Antibody mutations against a Microviridae nonstructural protein

Target, a nonstructural protein from Microviridae sp.: MQKVICSVRDITANVYSNPFTSQNVQTAMRDFAHACRDEASQLFKNPEDFQLFQLGTFDDDLGVIVGSEPKLVANATQFSLSKGE

Starting antibody Fv, with VH and VL each numbered sequentially: VH: DVQLQESGPSLVKPSQTLSLTCSVTGDSVEYLLSSWIRKFPGNRLEYMGYVFFEEYKNYNPSLKSRISITRDTSKNQYYLDLNSVTTEDTATYYCANLIQGYWGQGTLVTVSA VL: DIVLTQSPATLSVTPGNSVSLSCRASQSVGSYLHWYQQKSHESPRLLIKYASRRDSGIPSRFRGRGRGTRFRLSINSVETEDFGMYFCQQDYSRTITFGGGTKLEIK

Predicted structure:
């Protein structure tokens, strides 16, 4: 089965988080959006600093990682609540 | 490759609703940030709004009372409805994904009696 | 709304010379500032994303810099295909805004 490899980028620090796998991009986006609404998270506190990227794929049957240029999937600001929207 | 294409009327009468369709190929509107932008005569660009994953939405506050952006994932399309148009709504309308920088070719809509 | 002010409104240049276009934000947008080119009868083309990252296929003569409220787009050795409109755009706030544009024209 082919999974996606994702990372959260901190724009201010210009670093990517340790990569993680998700079943698909939908699951990665859902988890990211949830973290953006979690009041304890840095994504909630400082959404302008964080982005979700797809870095590649992982085939768990073959044990193969295929990397790609980082593809921006979402900014945290797109999932945060906005006053006076 | 992702492609966006606008379709709809080129002429709308004042007070009517402007309705446009964006057809998307190469990616799903379910995940793609699906926005509408318009360019007025004189080259001024205006962001109108977007619909995104799980129905997260944002509308430009200047349009919020008149605008609706919706989608149909089974057709891989998203839509603009702009109510109560005036001649000031005459513009070239673009569908676009502003995360990835994909734009349609644009469609000129004239609002005239 | 975050207002983006571009200057100059029109910039006349002889091909081969270099230019710099300015975009100023009414409040900090961090690095959430992007540059587009639009030629007549074409859709906007993304040049620079997040202040300084060239989009895929963009020639290296295009360079962006800036952070916060002040941004510049430099074009080294302008080529004839570079003439047209240039817009800055921010998505720091959920309400995305564009600058008024700079027209780059042949001198």
């Amino acid at each position: 089965m082919q999974k996606v490899i994702c990372s959260v980028r901190d724009i201010t620090a210009n670093v990517y988080s340790n990569p993680f796998t998700s079943q698909n991009v939908q699951t990665a986006m859902r988890d990211f959006a949830h973290a953006c609404r979690d009041e304890a998270s840095q994504l909630f506190k400082n959404p302008e600093d964080f982005q979700l990227f797809q870095l590649g794929t992982f085939d768990d049957d073959l044990g193969v990682i295929v990397g790609s240029e980082p593809k921006l999937v979402a900014n945290a600001t797109q999932f945060s609540l906005s006053k006076g929207e | 490759d992702v492609q966006l294409q606008e379709s709809g009327p080129s002429l709308v009468k004042p007070s009517q609703t402007l309705s446009l369709t964006c057809s998307v190929t190469g990616d799903s509107v379910e995940y793609l940030l699906s926005s509408w932008i318009r360019k007025f005569p004189g080259n001024r660009l205006e962001y109108m709004g977007y619909v995104f994953f799980e129905e997260y939405k944002n509308y430009n506050p200047s349009l919020k009372s008149r605008i609706s952006i919706t989608r149909d994932t089974s057709k891989n399309q998203y839509y603009l409805d702009l109510n109560s148009v005036t001649t000031e709504d005459t513009a070239t309308y673009y569908c676009a994904n502003l995360i990835q920088g994909y734009w349609g070719q644009g469609t000129l809509v004239t609002v005239s009696a | 709304d975050i207002v983006l002010t571009q200057s100059p409104a029109t910039l006349s240049v002889t091909p081969g010379n270099s230019v710099s276009l300015s975009c100023r934000a009414s409040q900090s947008v961090g690095s959430y500032l992007h540059w587009y080119q639009q030629k007549s009868h074409e859709s906007p083309r993304l040049l620079i994303k997040y202040a300084s990252r060239r989009d895929s296929g963009i020639p290296s003569r295009f360079r962006g810099r800036g952070r916060g409220t002040r941004f510049r787009l430099s074009i080294n050795s302008v080529e004839t295909e570079d003439f047209g409109m240039y817009f800055c755009q921010q998505d720091y706030s959920r309400t995305i805004t564009f600058g008024g544009g700079t027209k780059l024209e042949i001198k």

Every structure here is a prediction, and every effect on binding is computed from those structures rather than measured.

Trial 1. The starting design is our incumbent, the best so far, and it has no reliable pose from which to read contacts. What happens when VH Q100Y puts an aromatic ring in place of a glutamine in CDR-H3? Prediction: Computed binding goes down. The pose remains uncertain, so contacts cannot tell us why.

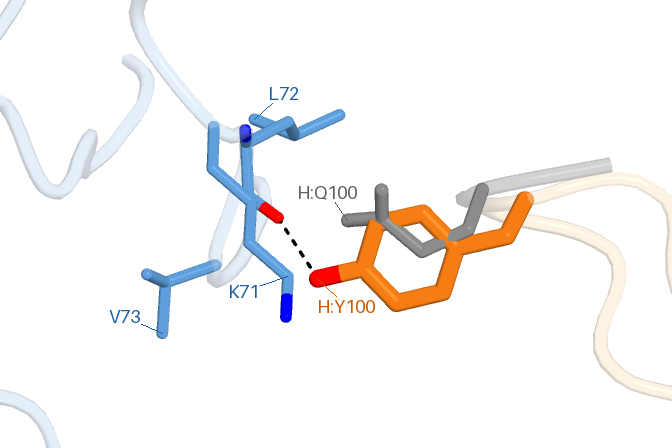
VH Q100Y near target Lys71, Leu72 and Val73, with the old side chain gray, the new one orange and target residues blue. Here and below, any dashes link polar atoms that lie close in one sampled model; some don't hold up in repeat predictions, and the text doesn't count them.

Trial 2. VL Arg53, in CDR-L2, likewise has no known partner. What does removing its charged side chain with R53G do? Prediction: Computed binding stays about level. Gly53 makes no consistent contact with the target, and the incumbent stands.

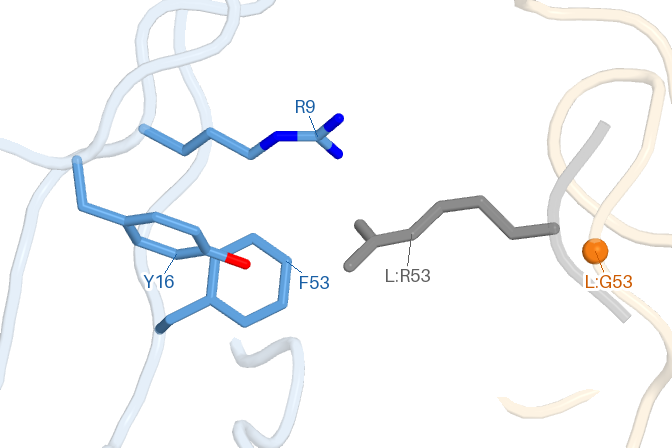
VL R53G with target Arg9, Tyr16 and Phe53.

Trial 3. How does the design respond to VL S31W, which swaps a small CDR-L1 serine of unknown contacts for the largest side chain? Prediction: There is little change in computed binding. Trp31 lies against target Ile11, but this hydrophobic contact does not earn it a place.

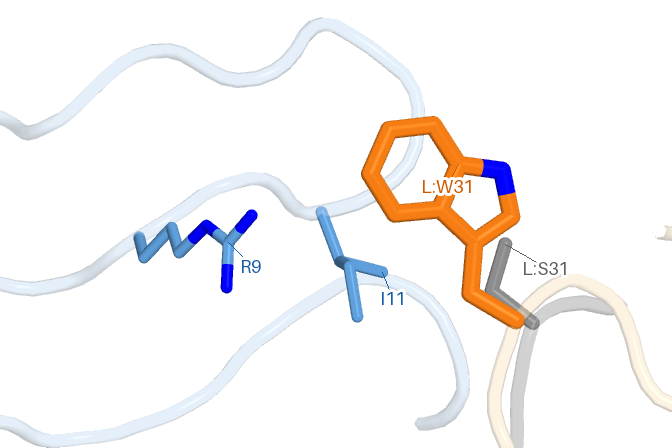
VL S31W beside target Arg9 and Ile11.

Trial 4. VH Ile99, in CDR-H3, also lacks defined contacts. What comes of making it smaller and polar with I99T? Prediction: Computed binding holds roughly steady. Thr99 meets target Leu72 and hydrogen-bonds to Gln78, without displacing the incumbent.

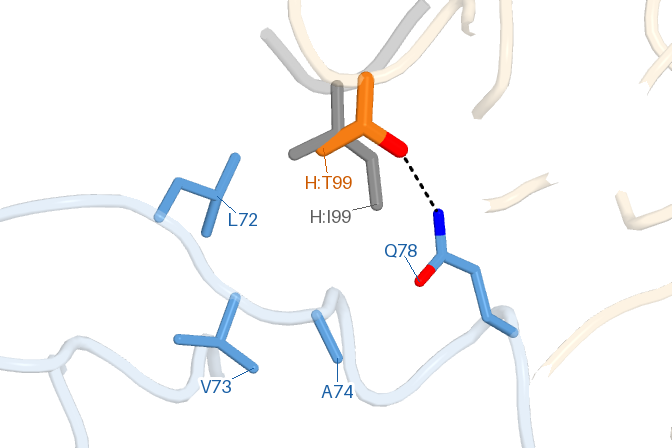
VH I99T with target Leu72, Val73, Ala74 and Gln78.

Trial 5. And if that isoleucine shrinks but stays nonpolar, through VH I99V? Prediction: Down goes computed binding, with no dependable pose. Valine may offer too little reach, without threonine's hydroxyl to compensate.

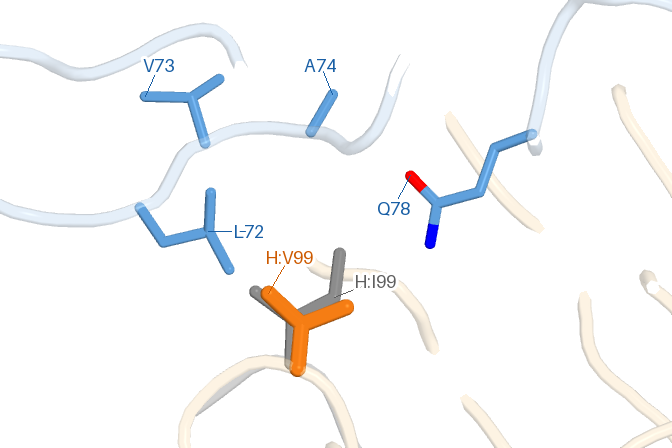
VH I99V with target Leu72, Val73, Ala74 and Gln78.

Trial 6. With the starting contacts still unknown, what follows from combining VH L33Y in CDR-H1, VL S31G in CDR-L1, and VL Y92F and R94Y in CDR-L3? Prediction: The combination sends computed binding down. The pose is unresolved, and no single mutation can be blamed.

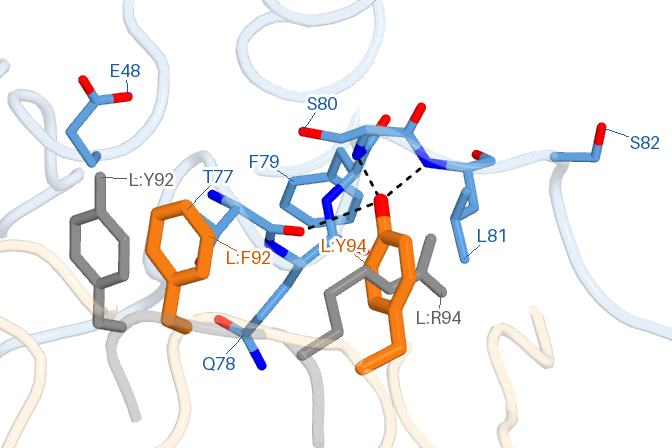
VL R94Y and Y92F with target Glu48 and the stretch from Thr77 to Ser82.

Trial 7. VH I99L keeps the size of Ile99 but moves its branch farther from the backbone. Does shape alone matter? Prediction: Computed binding goes up, and this design becomes the incumbent. Leu99 rests against target Leu72. Threonine reached that residue too, so the advantage probably lies in fit: isoleucine, threonine and valine all branch at the first side-chain carbon, and leucine does not.

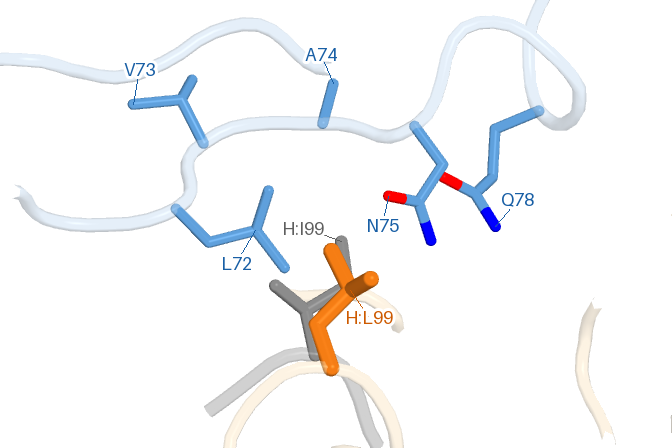
VH I99L with target Leu72 through Asn75, and Gln78.

Trial 8. VL Tyr32 now touches target Ile11, Glu48 and Asn75, hydrogen-bonding to the Glu48 backbone. VL Tyr50 touches target Ile11 and Leu72 and hydrogen-bonds to Gln51. VL Arg53 hydrogen-bonds to target Asn14 near the like-charged Arg9, and VL Arg94 to the target's Ser80 backbone. What do VL Y32F, Y50V, R53Y and R94L do together? Prediction: Computed binding goes down. The pose becomes uncertain again, plausibly because so many hydrogen-bonding groups are replaced at once, though their separate roles are unknown.

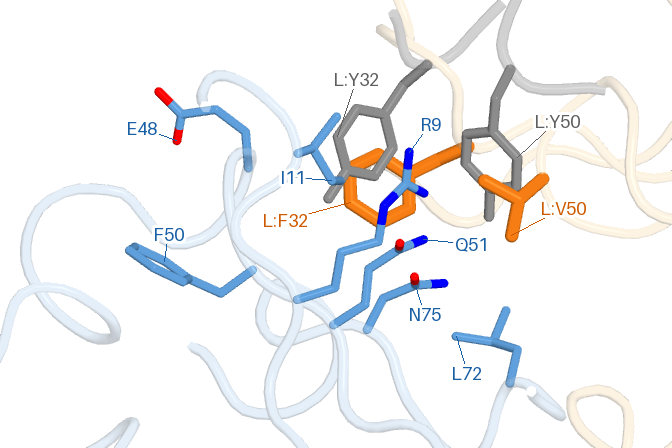
VL Y32F and Y50V among target Arg9, Ile11, Glu48, Gln51, Leu72 and Asn75.

Trial 9. VH Glu30, in CDR-H1, has no lasting contact with the target. What if E30D shortens it while keeping its charge? Prediction: Computed binding hardly moves. Asp30 only grazes target Gln26, so little seems gained or lost, and Glu30 stays.

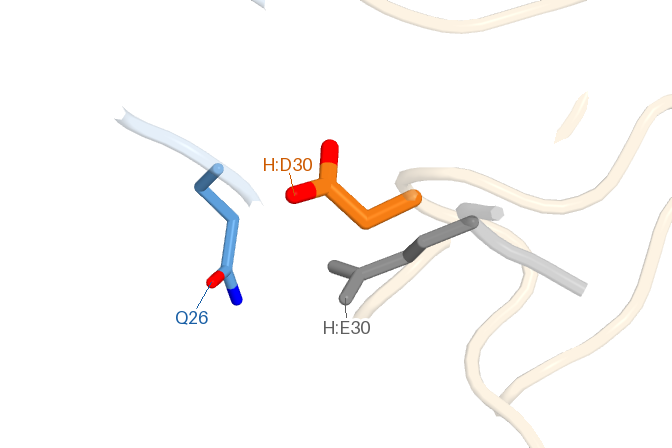
VH E30D near target Gln26.

Trial 10. VL Tyr50, in CDR-L2, sets its ring against target Ile11 and Leu72 and hydrogen-bonds to Gln51. What is the effect of removing its hydroxyl with Y50F? Prediction: Computed binding is much the same, and tyrosine stays. Phe50 lies against target Gln51 and Leu72, suggesting that the ring suffices in this pose.

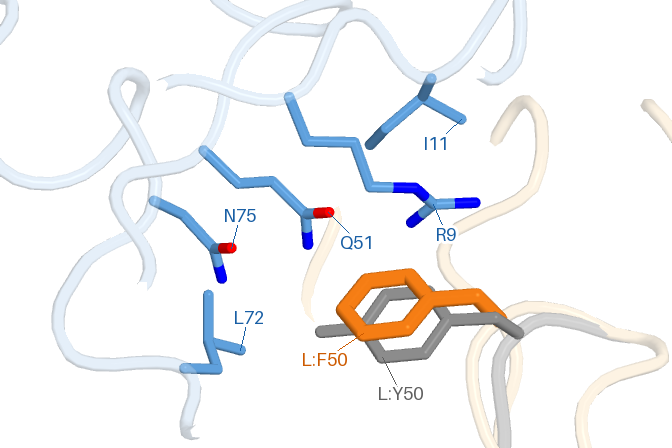
VL Y50F with target Ile11, Gln51, Leu72 and neighbors.

Trial 11. VH Ser28 and VL Ser93 have no regular partners. VH Tyr56, in CDR-H2, touches target Ala33, Phe79 and Lys83, while VH Gln100 hydrogen-bonds to the target's Leu72 backbone. Where do VH S28E, Y56F and Q100Y, together with VL S93T, take us? Prediction: Computed binding goes up sharply, and all four enter the incumbent. The pose shifts. VH Glu28 hydrogen-bonds to target Gln26, VH Phe56 lies along the helix at target Ala33, His34 and Arg37, VH Tyr100 keeps the backbone bond, and VL Thr93 brushes target Thr77. Elsewhere, VH Val29 meets target Val25 and VH Glu30 forms a salt bridge with target Lys71, while VH Tyr31 and Leu33 lose contacts. The new seating may explain the gain, but no mutation can claim it alone. Q100Y lowered computed binding in trial 1, so context appears to matter.

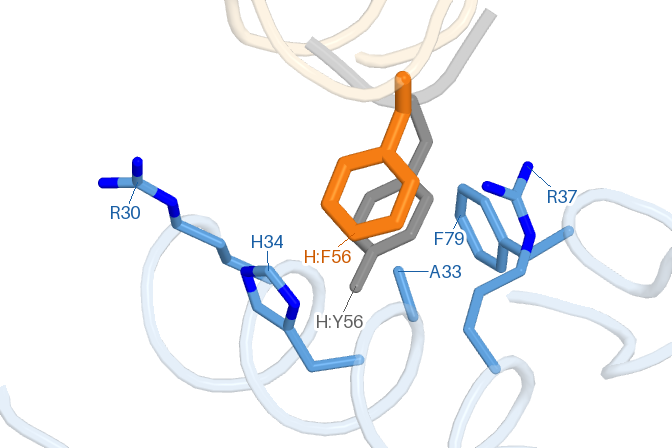
VH Y56F with target Arg30, Ala33, His34, Arg37 and Phe79, the old binder overlaid on the new pose.

Trial 12. VH Glu55, in CDR-H2, forms a salt bridge with target Arg30 and both touches and hydrogen-bonds to His34. How does the shorter acid of E55D fare? Prediction: Computed binding goes down steeply. Asp55 has no stable contact, and the pose shifts: VH Asp27 loses its salt bridge to target Lys71 and VH Glu28 its hold on target Gln26, although VH Tyr31 and Phe52 gain contacts. The charge apparently needs glutamate's reach.

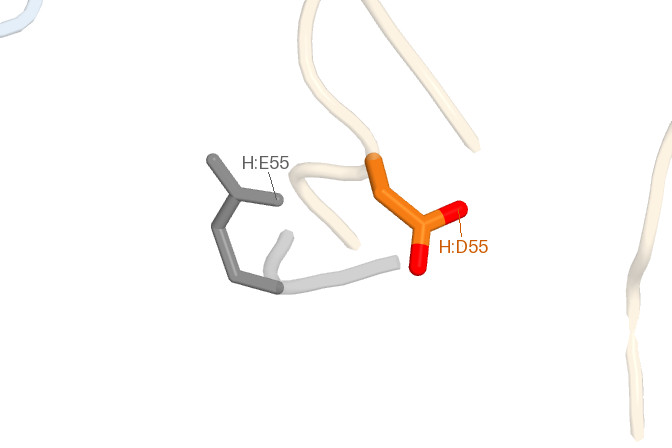
VH E55D, the old binder overlaid on the new pose, with no target residue near enough to draw.

Trial 13. VL Thr95, in CDR-L3, only skims target Glu85, the last residue shown. What does the bulkier T95Y bring? Prediction: Up goes computed binding, and Tyr95 joins the incumbent. It hydrogen-bonds to target Glu85, probably because the ring carries a hydroxyl farther than threonine can.

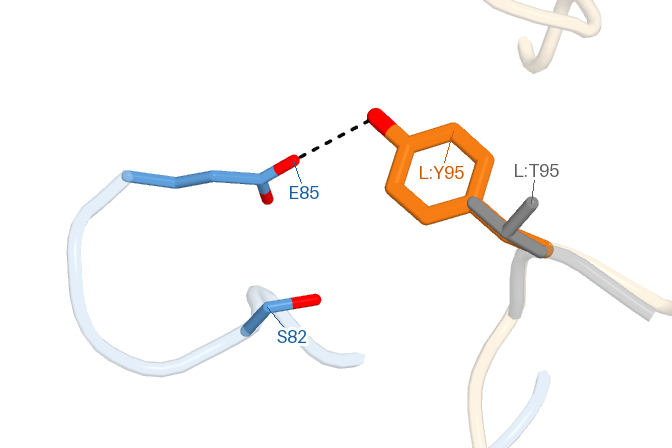
VL T95Y with target Ser82 and Glu85.

Trial 14. VH Glu55 still engages target Arg30 and His34. How does E55D play out with VL Tyr95 present? Prediction: Again computed binding goes down by a wide margin. Asp55 makes only glancing contact with target His34 and Arg37, and VL Arg94 loses its contact with target Gln78. The repeat strengthens the case that length matters.

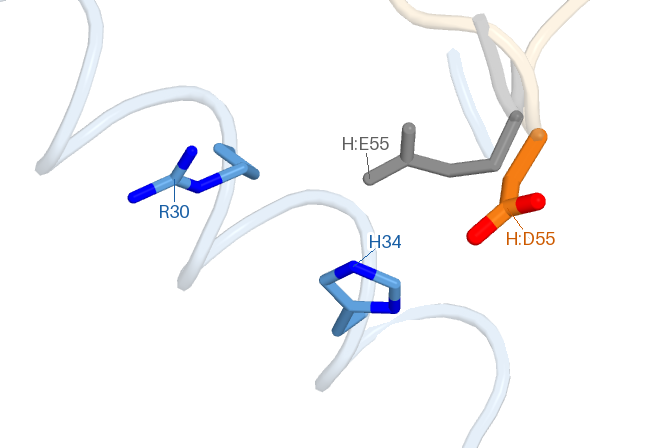
VH E55D with target Arg30 and His34.

Trial 15. What about VH E55Y, which offers target Arg30 and His34 a long, uncharged side chain instead of glutamate? Prediction: Computed binding goes down. Tyr55 still leans on target His34, but the salt bridge and hydrogen bond are gone, so packing alone seems insufficient.

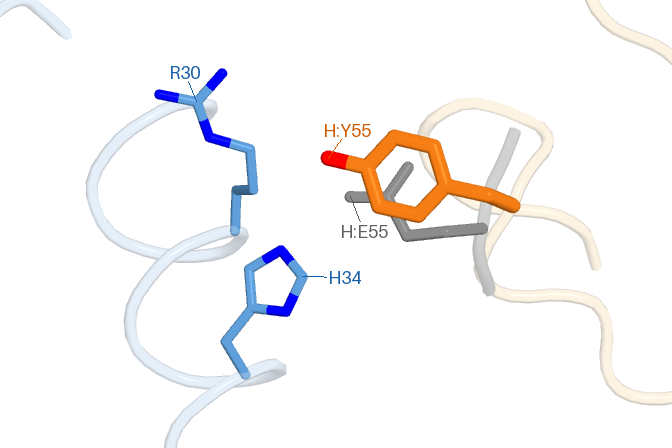
VH E55Y with target Arg30 and His34.

Trial 16. And what if VH E55P trades the same glutamate for a loop-stiffening proline? Prediction: This too takes computed binding down, with Pro55 scarcely reaching target His34. Every replacement loses Glu55's polar bonds, the likely common cost. The contacts do not explain why aspartate fares worst.

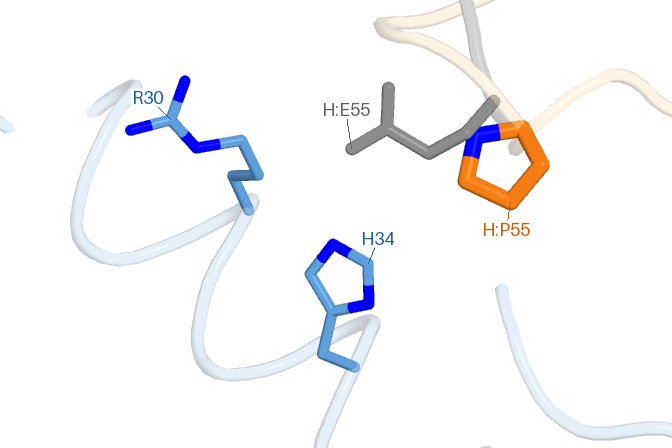
VH E55P with target Arg30 and His34.

Trial 17. VH Phe53 touches target Gln26 and Arg30, VH Glu55 holds target Arg30 and His34, and VH Phe56 covers target Ala33, His34 and Arg37. VL Tyr95 bonds to target Glu85. What results from VH F53I, E55D and F56Y with VL Y95Q? Prediction: Computed binding goes down heavily. VH Ile53 meets target Met29 and Phe79, and VH Tyr56 exchanges target His34 for Phe79. VH Asp55 and VL Gln95 find no steady partners, and VH Leu33 and Tyr50 lose target Phe79. E55D alone causes a large drop, so the other mutations cannot be judged here.

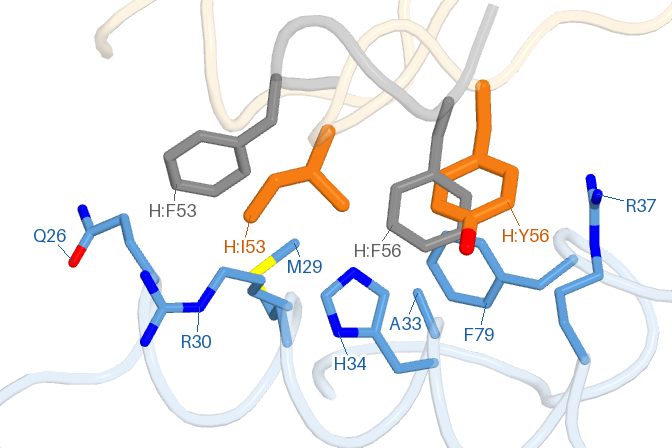
VH F56Y and F53I with target Gln26, Met29, Arg30, Ala33, His34, Arg37 and Phe79.

Trial 18. VH Leu33, in CDR-H1, nestles against target Met29 and Phe79. What does trimming it with L33V do? Prediction: Computed binding is essentially unchanged, and leucine stays. Val33 keeps only a faint contact with target Met29; perhaps VH Phe52, which touches both target residues, covers the patch well enough.

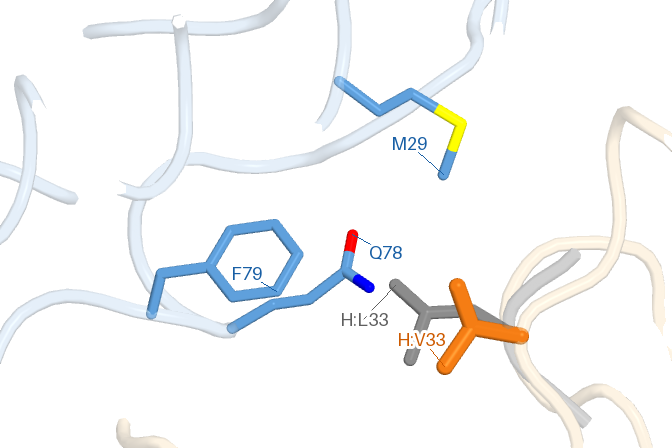
VH L33V with target Met29, Gln78 and Phe79.

The best design overall comes from trial 13 and carries VH S28E, Y56F, I99L and Q100Y with VL S93T and T95Y. Its interface is confidently predicted, and its computed binding is far above the start's.

Final sequence: VH: DVQLQESGPSLVKPSQTLSLTCSVTGDEVEYLLSSWIRKFPGNRLEYMGYVFFEEFKNYNPSLKSRISITRDTSKNQYYLDLNSVTTEDTATYYCANLLYGYWGQGTLVTVSA VL: DIVLTQSPATLSVTPGNSVSLSCRASQSVGSYLHWYQQKSHESPRLLIKYASRRDSGIPSRFRGRGRGTRFRLSINSVETEDFGMYFCQQDYTRYITFGGGTKLEIK

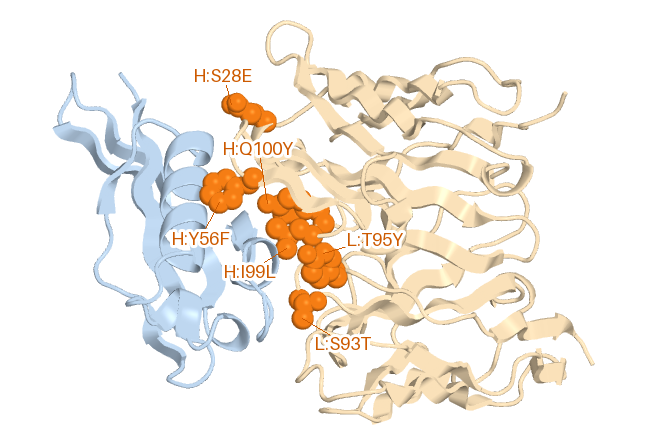
The final complex, with the target pale blue, the binder pale orange and side chains that differ from the start as orange spheres.

What does this target want from a binder? Along its helix from Val25 to Arg37, the predictions most clearly favor glutamate at VH 55, long enough to reach target Arg30 and His34. Around it, VH Leu32, Phe52, Phe53 and Phe56 give nonpolar cover to that helix, with Phe52 also meeting target Phe79. Acidic VH Asp27 and Glu30 pair with target Lys71, and VH Glu28 bonds to target Gln26, though these roles are not isolated in the final pose.

At the target strand around Leu72, the predictions favor leucine at VH 99, beside a backbone hydrogen bond from VH 100. At target Glu85 they favor a long hydrogen-bond donor, VL Tyr95, with VL Arg94 adding a salt bridge despite lying near target Arg37. VL Tyr32 and Tyr50 supply hydrogen bonds to the target's Glu48 backbone and Asn75, respectively.

Valine is tolerated at VH 33. The predictions argue against shortening or neutralizing VH Glu55, placing valine at VH 99, or stripping the VL hydrogen-bonding side chains together.